# Fitting a minibinder to a DUF2777 domain-containing protein

The starting design was a 68-residue minibinder with no well-defined resting place on its target, a DUF2777 domain-containing protein from Bacillaceae. Every structure here was predicted, and every judgment about binding was drawn from those predictions, with nothing measured.

Target sequence: MASSLRKKLLHTQERSCMTGNICSFEGEWLFFEEDADEGKLVDTMDLSEMQVFNDGKWTHAIWLSEGKIKIESKELFLTDSHMIRIRRRLPFAFEQLLRSLDDDSFIRFTGELNQLGYSIYDCIYCYNHLLFTNKKLKTACTSFYQFDNEDSICGVQHHCLPTDQILDRFEFTTSHGKRSILMLKK

Starting design: MKRKIVSDKAEKIFRLLERLREEFGVDVRIHVDDNQVTIIFNDKEFVFNKNDFKQIIELLEQMLFMYQ

Modelled complex:
Amino acid sequence: MASSLRKKLLHTQERSCMTGNICSFEGEWLFFEEDADEGKLVDTMDLSEMQVFNDGKWTHAIWLSEGKIKIESKELFLTDSHMIRIRRRLPFAFEQLLRSLDDDSFIRFTGELNQLGYSIYDCIYCYNHLLFTNKKLKTACTSFYQFDNEDSICGVQHHCLPTDQILDRFEFTTSHGKRSILMLKK
Amino acid sequence: MKRKIVSDKAEKIFRLLERLREEFGVDVRIHVDDNQVTIIFNDKEFVFNKNDFKQIIELLEQMLFMYQ
């Protein structure tokens, strides 16, 4: 119910996927994004929602091994002419932040970020101090997140206050000087 | 991952672990099985897929930053 709304919001985020092709080079399988980035090892990617452009449509594909994929009931081998779409991976520390938010807090955080023009998949840096603190010690901490939507940058300062009612304060600042503050209660 | 673990990334992970333990006395451990790598920091566990070297390095670097 609430978790399905979170999943839907994650899937509708802008820039959530990379489009490109997969090919073999010197015994390794590499994904090459359409932009002129270097190839990335397929082993390091999240292929759980992989899609192949087939017969004019993006079709769910299952990676079997060594360039072999399964589309519906059929198996085929990928070539460099097959267009592939793969979901971007979030930085680990940022993924952990999102998991620590209840569904209402997640929706409000994501909503504020989106209203400023950024997607959760725009996160390029995350220092999440909460990973390393013991909440029982009620220690104040500050975390930092950076988002890049290809046009501008948004920095976020996240303050967690040491009270019995945990209060999260997110201060958003864009490279164009726009500021926003979001206050969340447990 | 076992036969090719001597990659630059695997070496960096072990150097970060050693530095945390020896320079800062941090209670950090690593468990590797067939499918997962688990980093144990005090009483917390962080679970990764075996190919998540970049994310493991990022975690350890953030941990190190906390003690500097």

Each candidate was made by mutating the best design so far and was then compared with it.

## Strand 3 and its surroundings

The first candidate combined F48S, in the binder's strand 3, with N51S, in the following loop, and ranked worse. Neither it nor the starting design had a reliable pose, so there were no contacts to explain the difference. The starting design was kept.

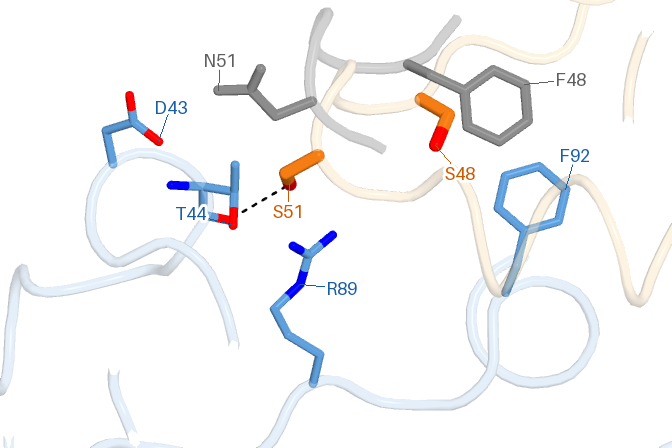
F48S and N51S near target D43, T44, R89 and F92, with old side chains in gray, new ones in orange and target residues in blue. Only one of the repeated predictions is pictured each time, with dashes for its possible hydrogen bonds; only those that persist from model to model count as bonds in the text.

F46W, also in strand 3, ranked better. The complex now had a defined pose, in which W46 lay against target F92 and F132. Tryptophan offers a broader ring system than phenylalanine, and the extra surface plausibly helped the binder settle against these aromatic residues. This became the best design so far.

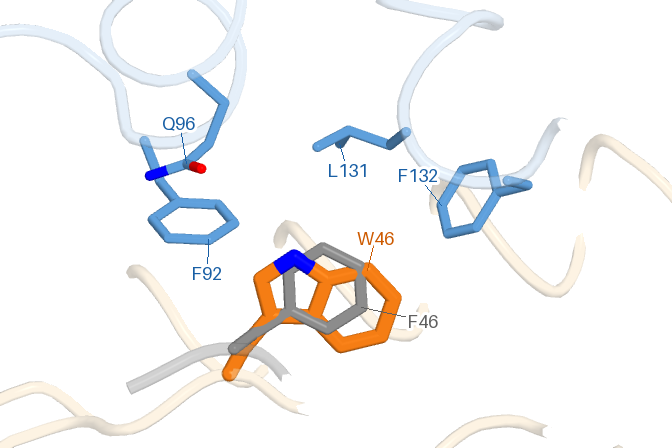
F46W with target F92, Q96, L131 and F132.

With L59R, in helix 2, computed binding went down sharply. L59 had rested against the same target pair, F92 and F132, and with arginine the pose became uncertain. A long, charged side chain is costly to bury among nonpolar rings, which probably accounts for the loss. Leucine stayed.

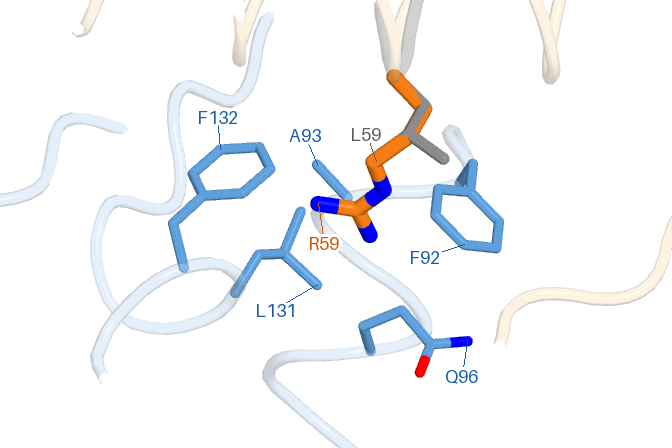
L59R, laid onto the earlier design's pose, with target F92, A93, Q96, L131 and F132.

F48S, tried alone on the W46 design, ranked far worse. F48 had been in contact with target F92, whereas the serine variant could not be placed reliably. Serine is small and polar, so it likely left that ring without enough cover.

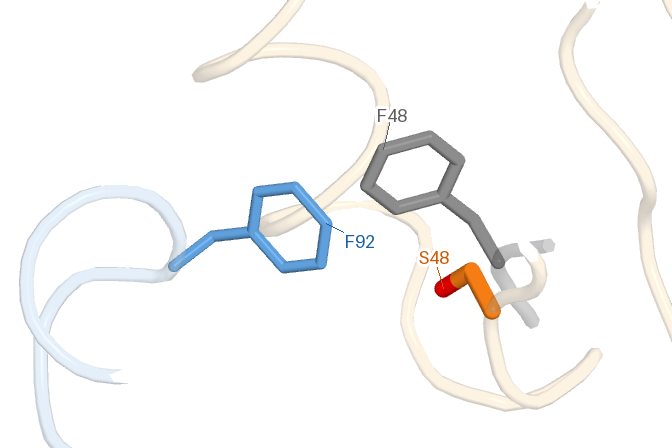
F48S beside target F92.

N51S by itself left computed binding about the same. N51 had leaned on target T44, while serine only grazed D43 and T44. That loop contact seemed to contribute little, and N51 was retained.

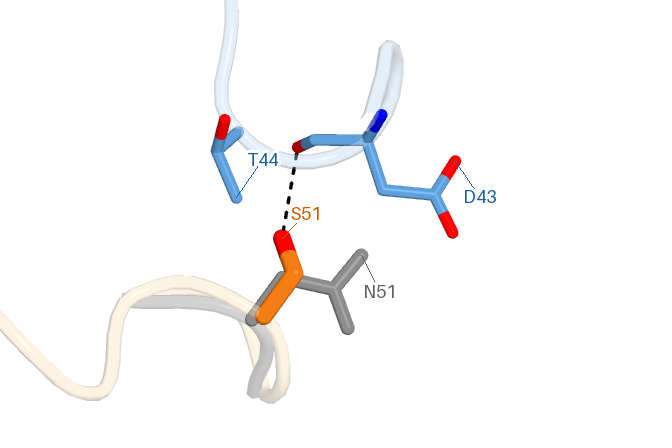
N51S beside target D43 and T44.

## Along helix 2

The candidate pairing N51Q with L59R was predicted to bind far worse. Binder N51 had touched target T44, and L59 had touched F92 and F132, but no dependable pose remained after the changes. L59R alone had already caused a large drop, so this candidate said little about glutamine at 51.

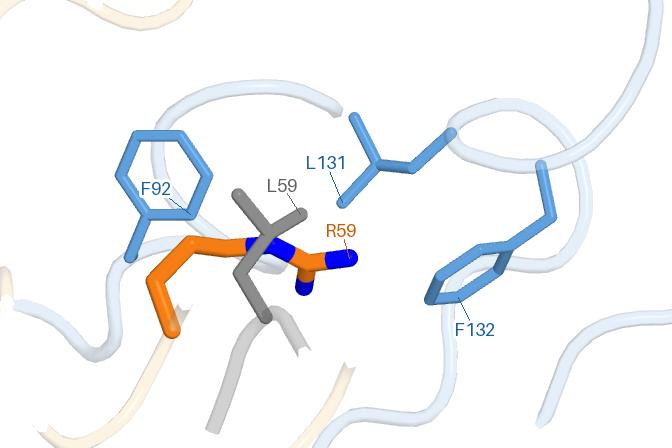
L59R with target F92, L131 and F132.

M63H and F65Y together ranked far worse. In helix 2, M63 had sat against target F132 and F65 against target Y127, and the double mutant had no settled position. Both mutations added polar atoms to nonpolar contact surfaces. That is a possible cause, although their effects could not be separated.

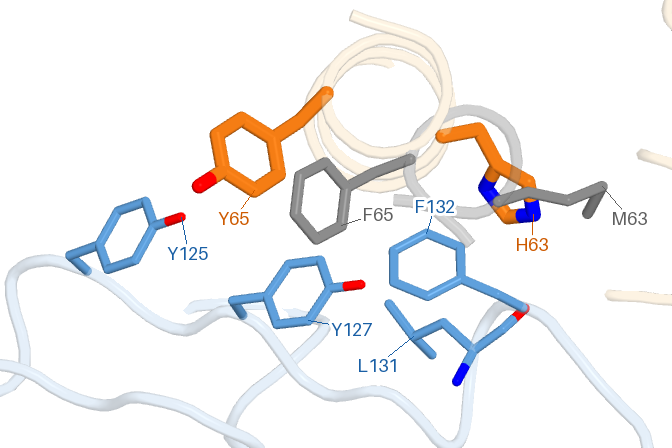
M63H and F65Y with target Y125, Y127, L131 and F132.

Computed binding also fell steeply with L59I and Q62K, which left the pose unresolved. L59 had contacted target F92 and F132. Q62 had hydrogen-bonded to the backbone of target C126 and N128 while lying against Y127 and F132. Isoleucine branches closer to the backbone than leucine, and lysine replaces an amide that can both donate and accept hydrogen bonds with a charged donor. Either could have spoiled the fit, and the best design so far still carried only F46W.

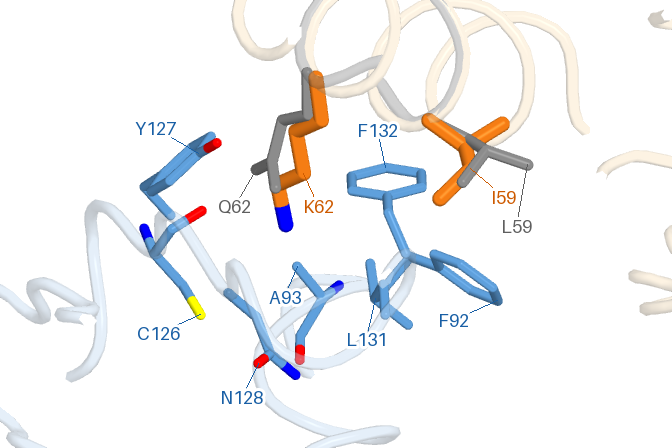
L59I and Q62K, laid onto the earlier design's pose, with target F92, A93, C126, Y127, N128, L131 and F132.

M66F, near the end of helix 2, was predicted to bind better. Methionine had touched target H129 and F132, and phenylalanine kept those contacts while also reaching Y127 and T133. A flat, rigid ring apparently suited this aromatic patch better than a flexible chain. Elsewhere, binder Q55 gained a hydrogen bond to the backbone of target F92, while K44 lost its packing on F132 and Q62 its bond to N128. M66F was carried forward.

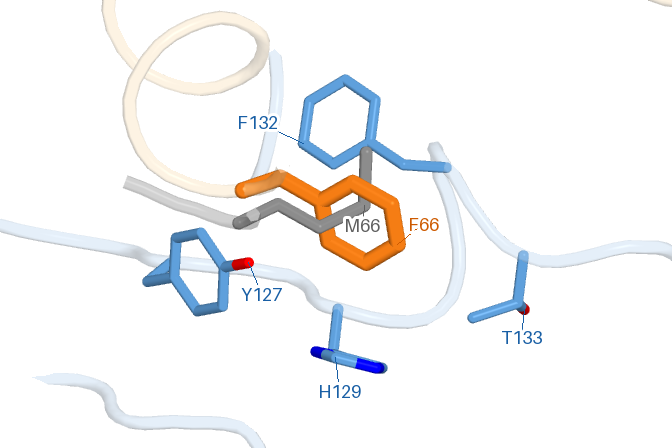
M66F with target Y127, H129, F132 and T133.

The candidate with M63I ranked worse, although isoleucine touched target F132 just as methionine had. Binder W46 lost contact with target L131, D52 lost its salt bridge with R89, and Q55 lost its bond to the F92 backbone. New contacts formed between binder K2, I5 and N42 and target E28, L41 and F132, respectively. The stiffer, branched side chain may have nudged the binder into a less favorable seat, so methionine stayed.

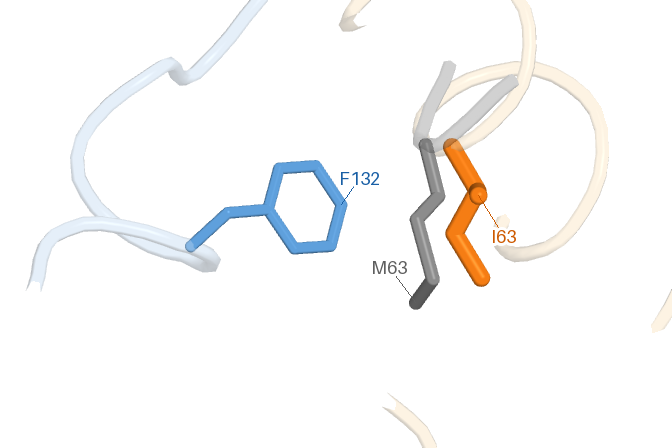
M63I beside target F132.

## Around target F92 and Y127

F48W made little difference to computed binding. Tryptophan met target F92 as phenylalanine had, and binder Q55 moved its hydrogen bond from the F92 backbone to R89. The position seemed to accept a larger ring without profiting from it, and F48 was kept.

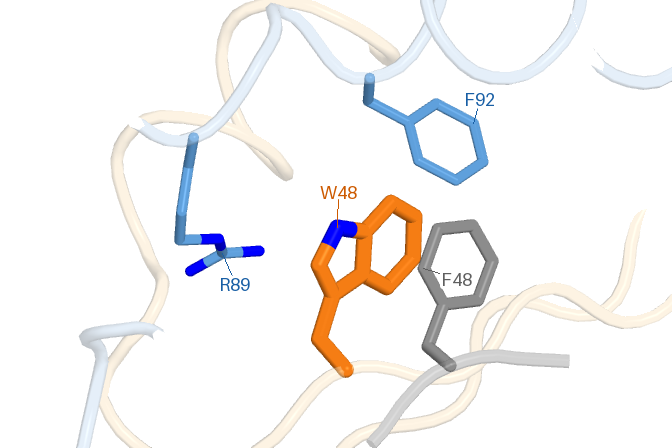
F48W with target R89 and F92.

F66Q was predicted to bind worse. Where phenylalanine had spread over target Y127, H129, F132 and T133, glutamine touched only F132. Binder Q55 again switched to R89, and E58 and Q62 gained hydrogen bonds to the backbone of target F92 and N128, respectively. These evidently did not make up for the missing ring, which supported the idea that position 66 benefits from broad nonpolar contact.

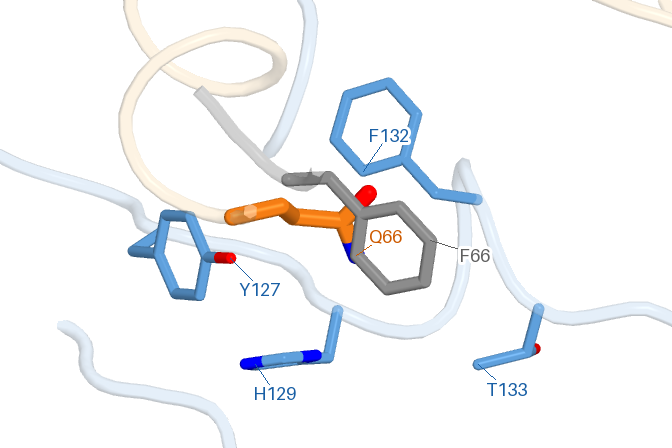
F66Q with target Y127, H129, F132 and T133.

With F48Q, computed binding went down. Glutamine still lay against target F92, so the contacts alone did not explain the decline. Taken with the serine and tryptophan results, it suggested that position 48 needs a bulky, nonpolar face against that ring. The best design so far remained the one with W46 and F66.

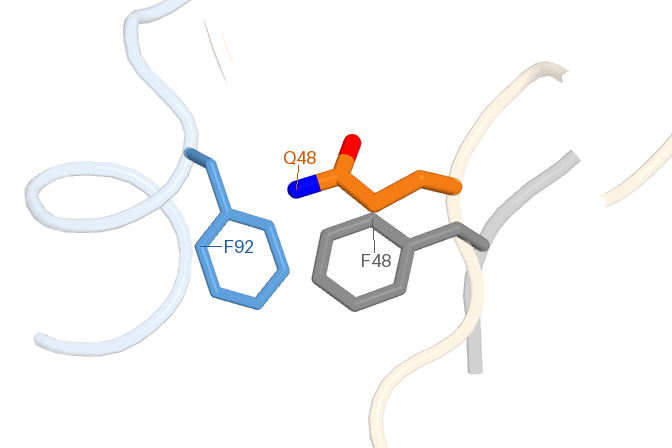
F48Q beside target F92.

Q62N, in helix 2, ranked better. Glutamine had been bonded to the backbone of target C126, and asparagine bonded to both C126 and N128 while staying against Y127 and F132. Being one carbon shorter, it may have held its amide at a better distance from this stretch of backbone. Binder E58 also gained contact with target P91 and a bond to the F92 backbone, as Q55 shifted from that backbone to R89. N62 joined the best design so far.

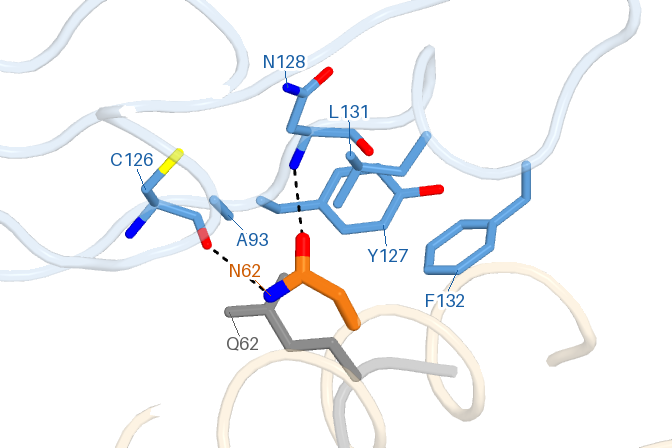
Q62N with target A93, C126, Y127, N128, L131 and F132.

## The N-terminal region and the edges of the interface

R3T, in the binder's N-terminal loop, ranked about the same. Neither arginine nor threonine made a lasting contact with the target. Neighboring K2 lost its salt bridge with target D43 at no apparent cost, and the mutation was not adopted.

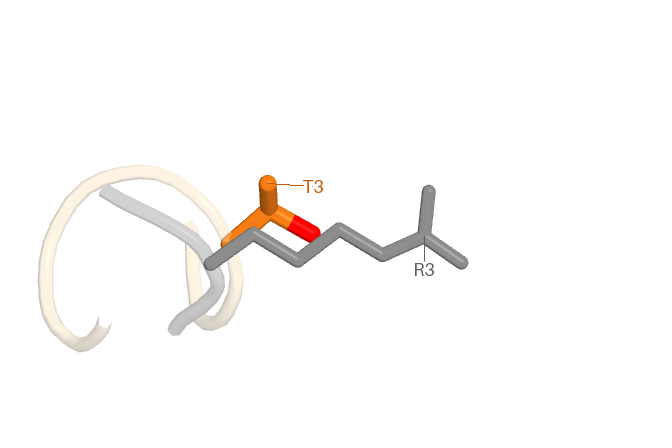
R3T, with no target residue close enough to be drawn.

K44M, in strand 3, was predicted to bind about as well as the best design so far. Lysine had hydrogen-bonded to the backbone of target L131 and T133, whereas methionine lay against F132. Trading polar bonds for nonpolar contact appeared to be an even exchange, and K44 remained.

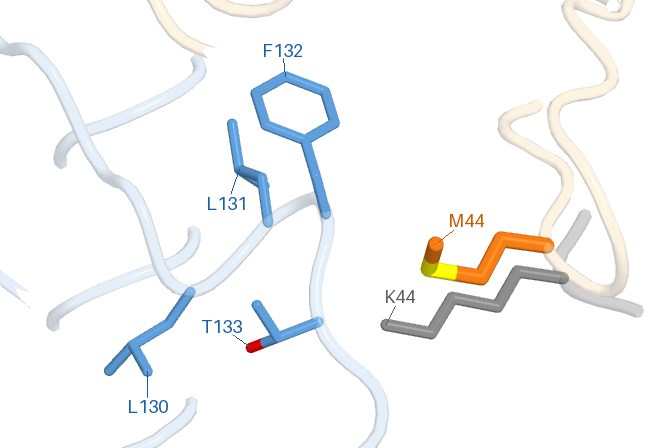
K44M with target L130, L131, F132 and T133.

The candidate carrying K9Y, in helix 1, and E58D, in helix 2, ranked far better. K9 had made no consistent target contact, and tyrosine only brushed target T44. Aspartate preserved glutamate's contact with target F92 and its bonds to the F92 and A93 backbone, but no longer touched P91. The pose also shifted. Binder R3 came against target E38, K2 lost its salt bridge with D43, and K44 exchanged its backbone bonds for packing on L131 and F132. The shorter acid might have drawn helix 2 closer, or the tyrosine might have favored the new seating. Neither mutation was tried alone, so the gain belonged to the pair, and both were kept.

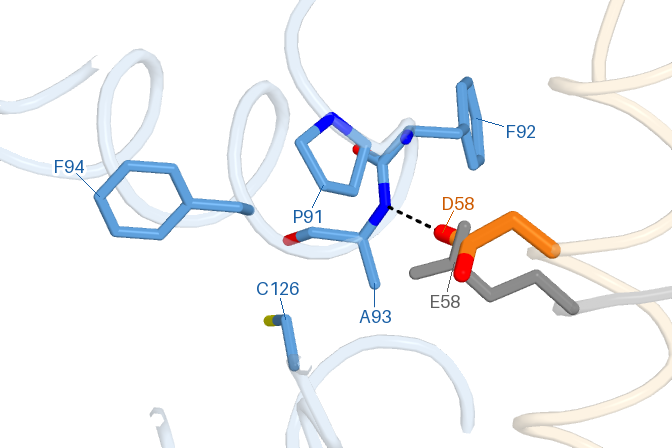
E58D with target P91, F92, A93, F94 and C126.

## The whole interface

That candidate was the best design overall. It carried K9Y, F46W, E58D, Q62N and M66F, ranked far better than the start and had a confidently predicted interface.

Final design: MKRKIVSDYAEKIFRLLERLREEFGVDVRIHVDDNQVTIIFNDKEWVFNKNDFKQIIDLLENMLFFYQ

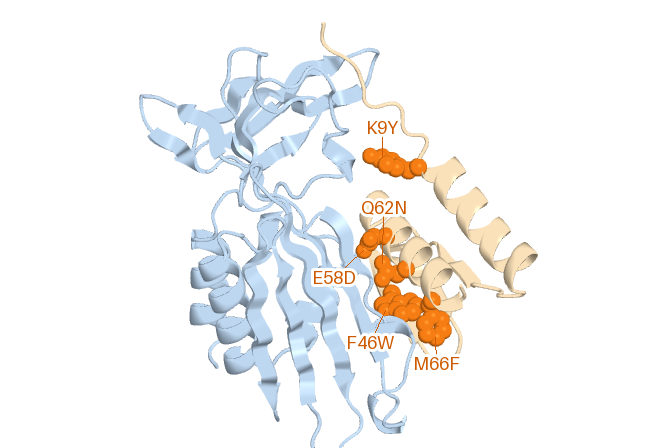
The final complex, with the target in pale blue, the binder in pale orange and the side chains that differ from the start as orange spheres.

The predictions favored a binder that covered target F92 and F132 with nonpolar side chains. Binder W46 and L59 touched both rings, F48 lay on F92, and F41 and M63 lay on F132. F65 and F66 extended the cover to target Y127, with F66 also reaching H129, F132 and T133. The preferred side chains were tryptophan at 46, a large aromatic at 48, leucine at 59, methionine over isoleucine at 63, and phenylalanine at 66.

Around that core, the models favored short polar side chains that could reach the target's backbone: N62 for C126 and N128, and D58 for F92 and A93, though D58 was only tested together with Y9. Binder Q55 bonded to the backbone of target L90, and D52 paired with R89. The binder's N-terminal loop added backbone bonds from R3 and I5 to the target's D37–G39 stretch and a salt bridge from K4 to E28, but their importance was not established. Binder positions 3, 44 and 51 each tolerated the substitution tried there alone.

The predictions argued most clearly against arginine at 59 and against polar replacements for the rings at 48 and 66. Histidine at 63 with tyrosine at 65, and isoleucine at 59 with lysine at 62, were strongly disfavored as pairs.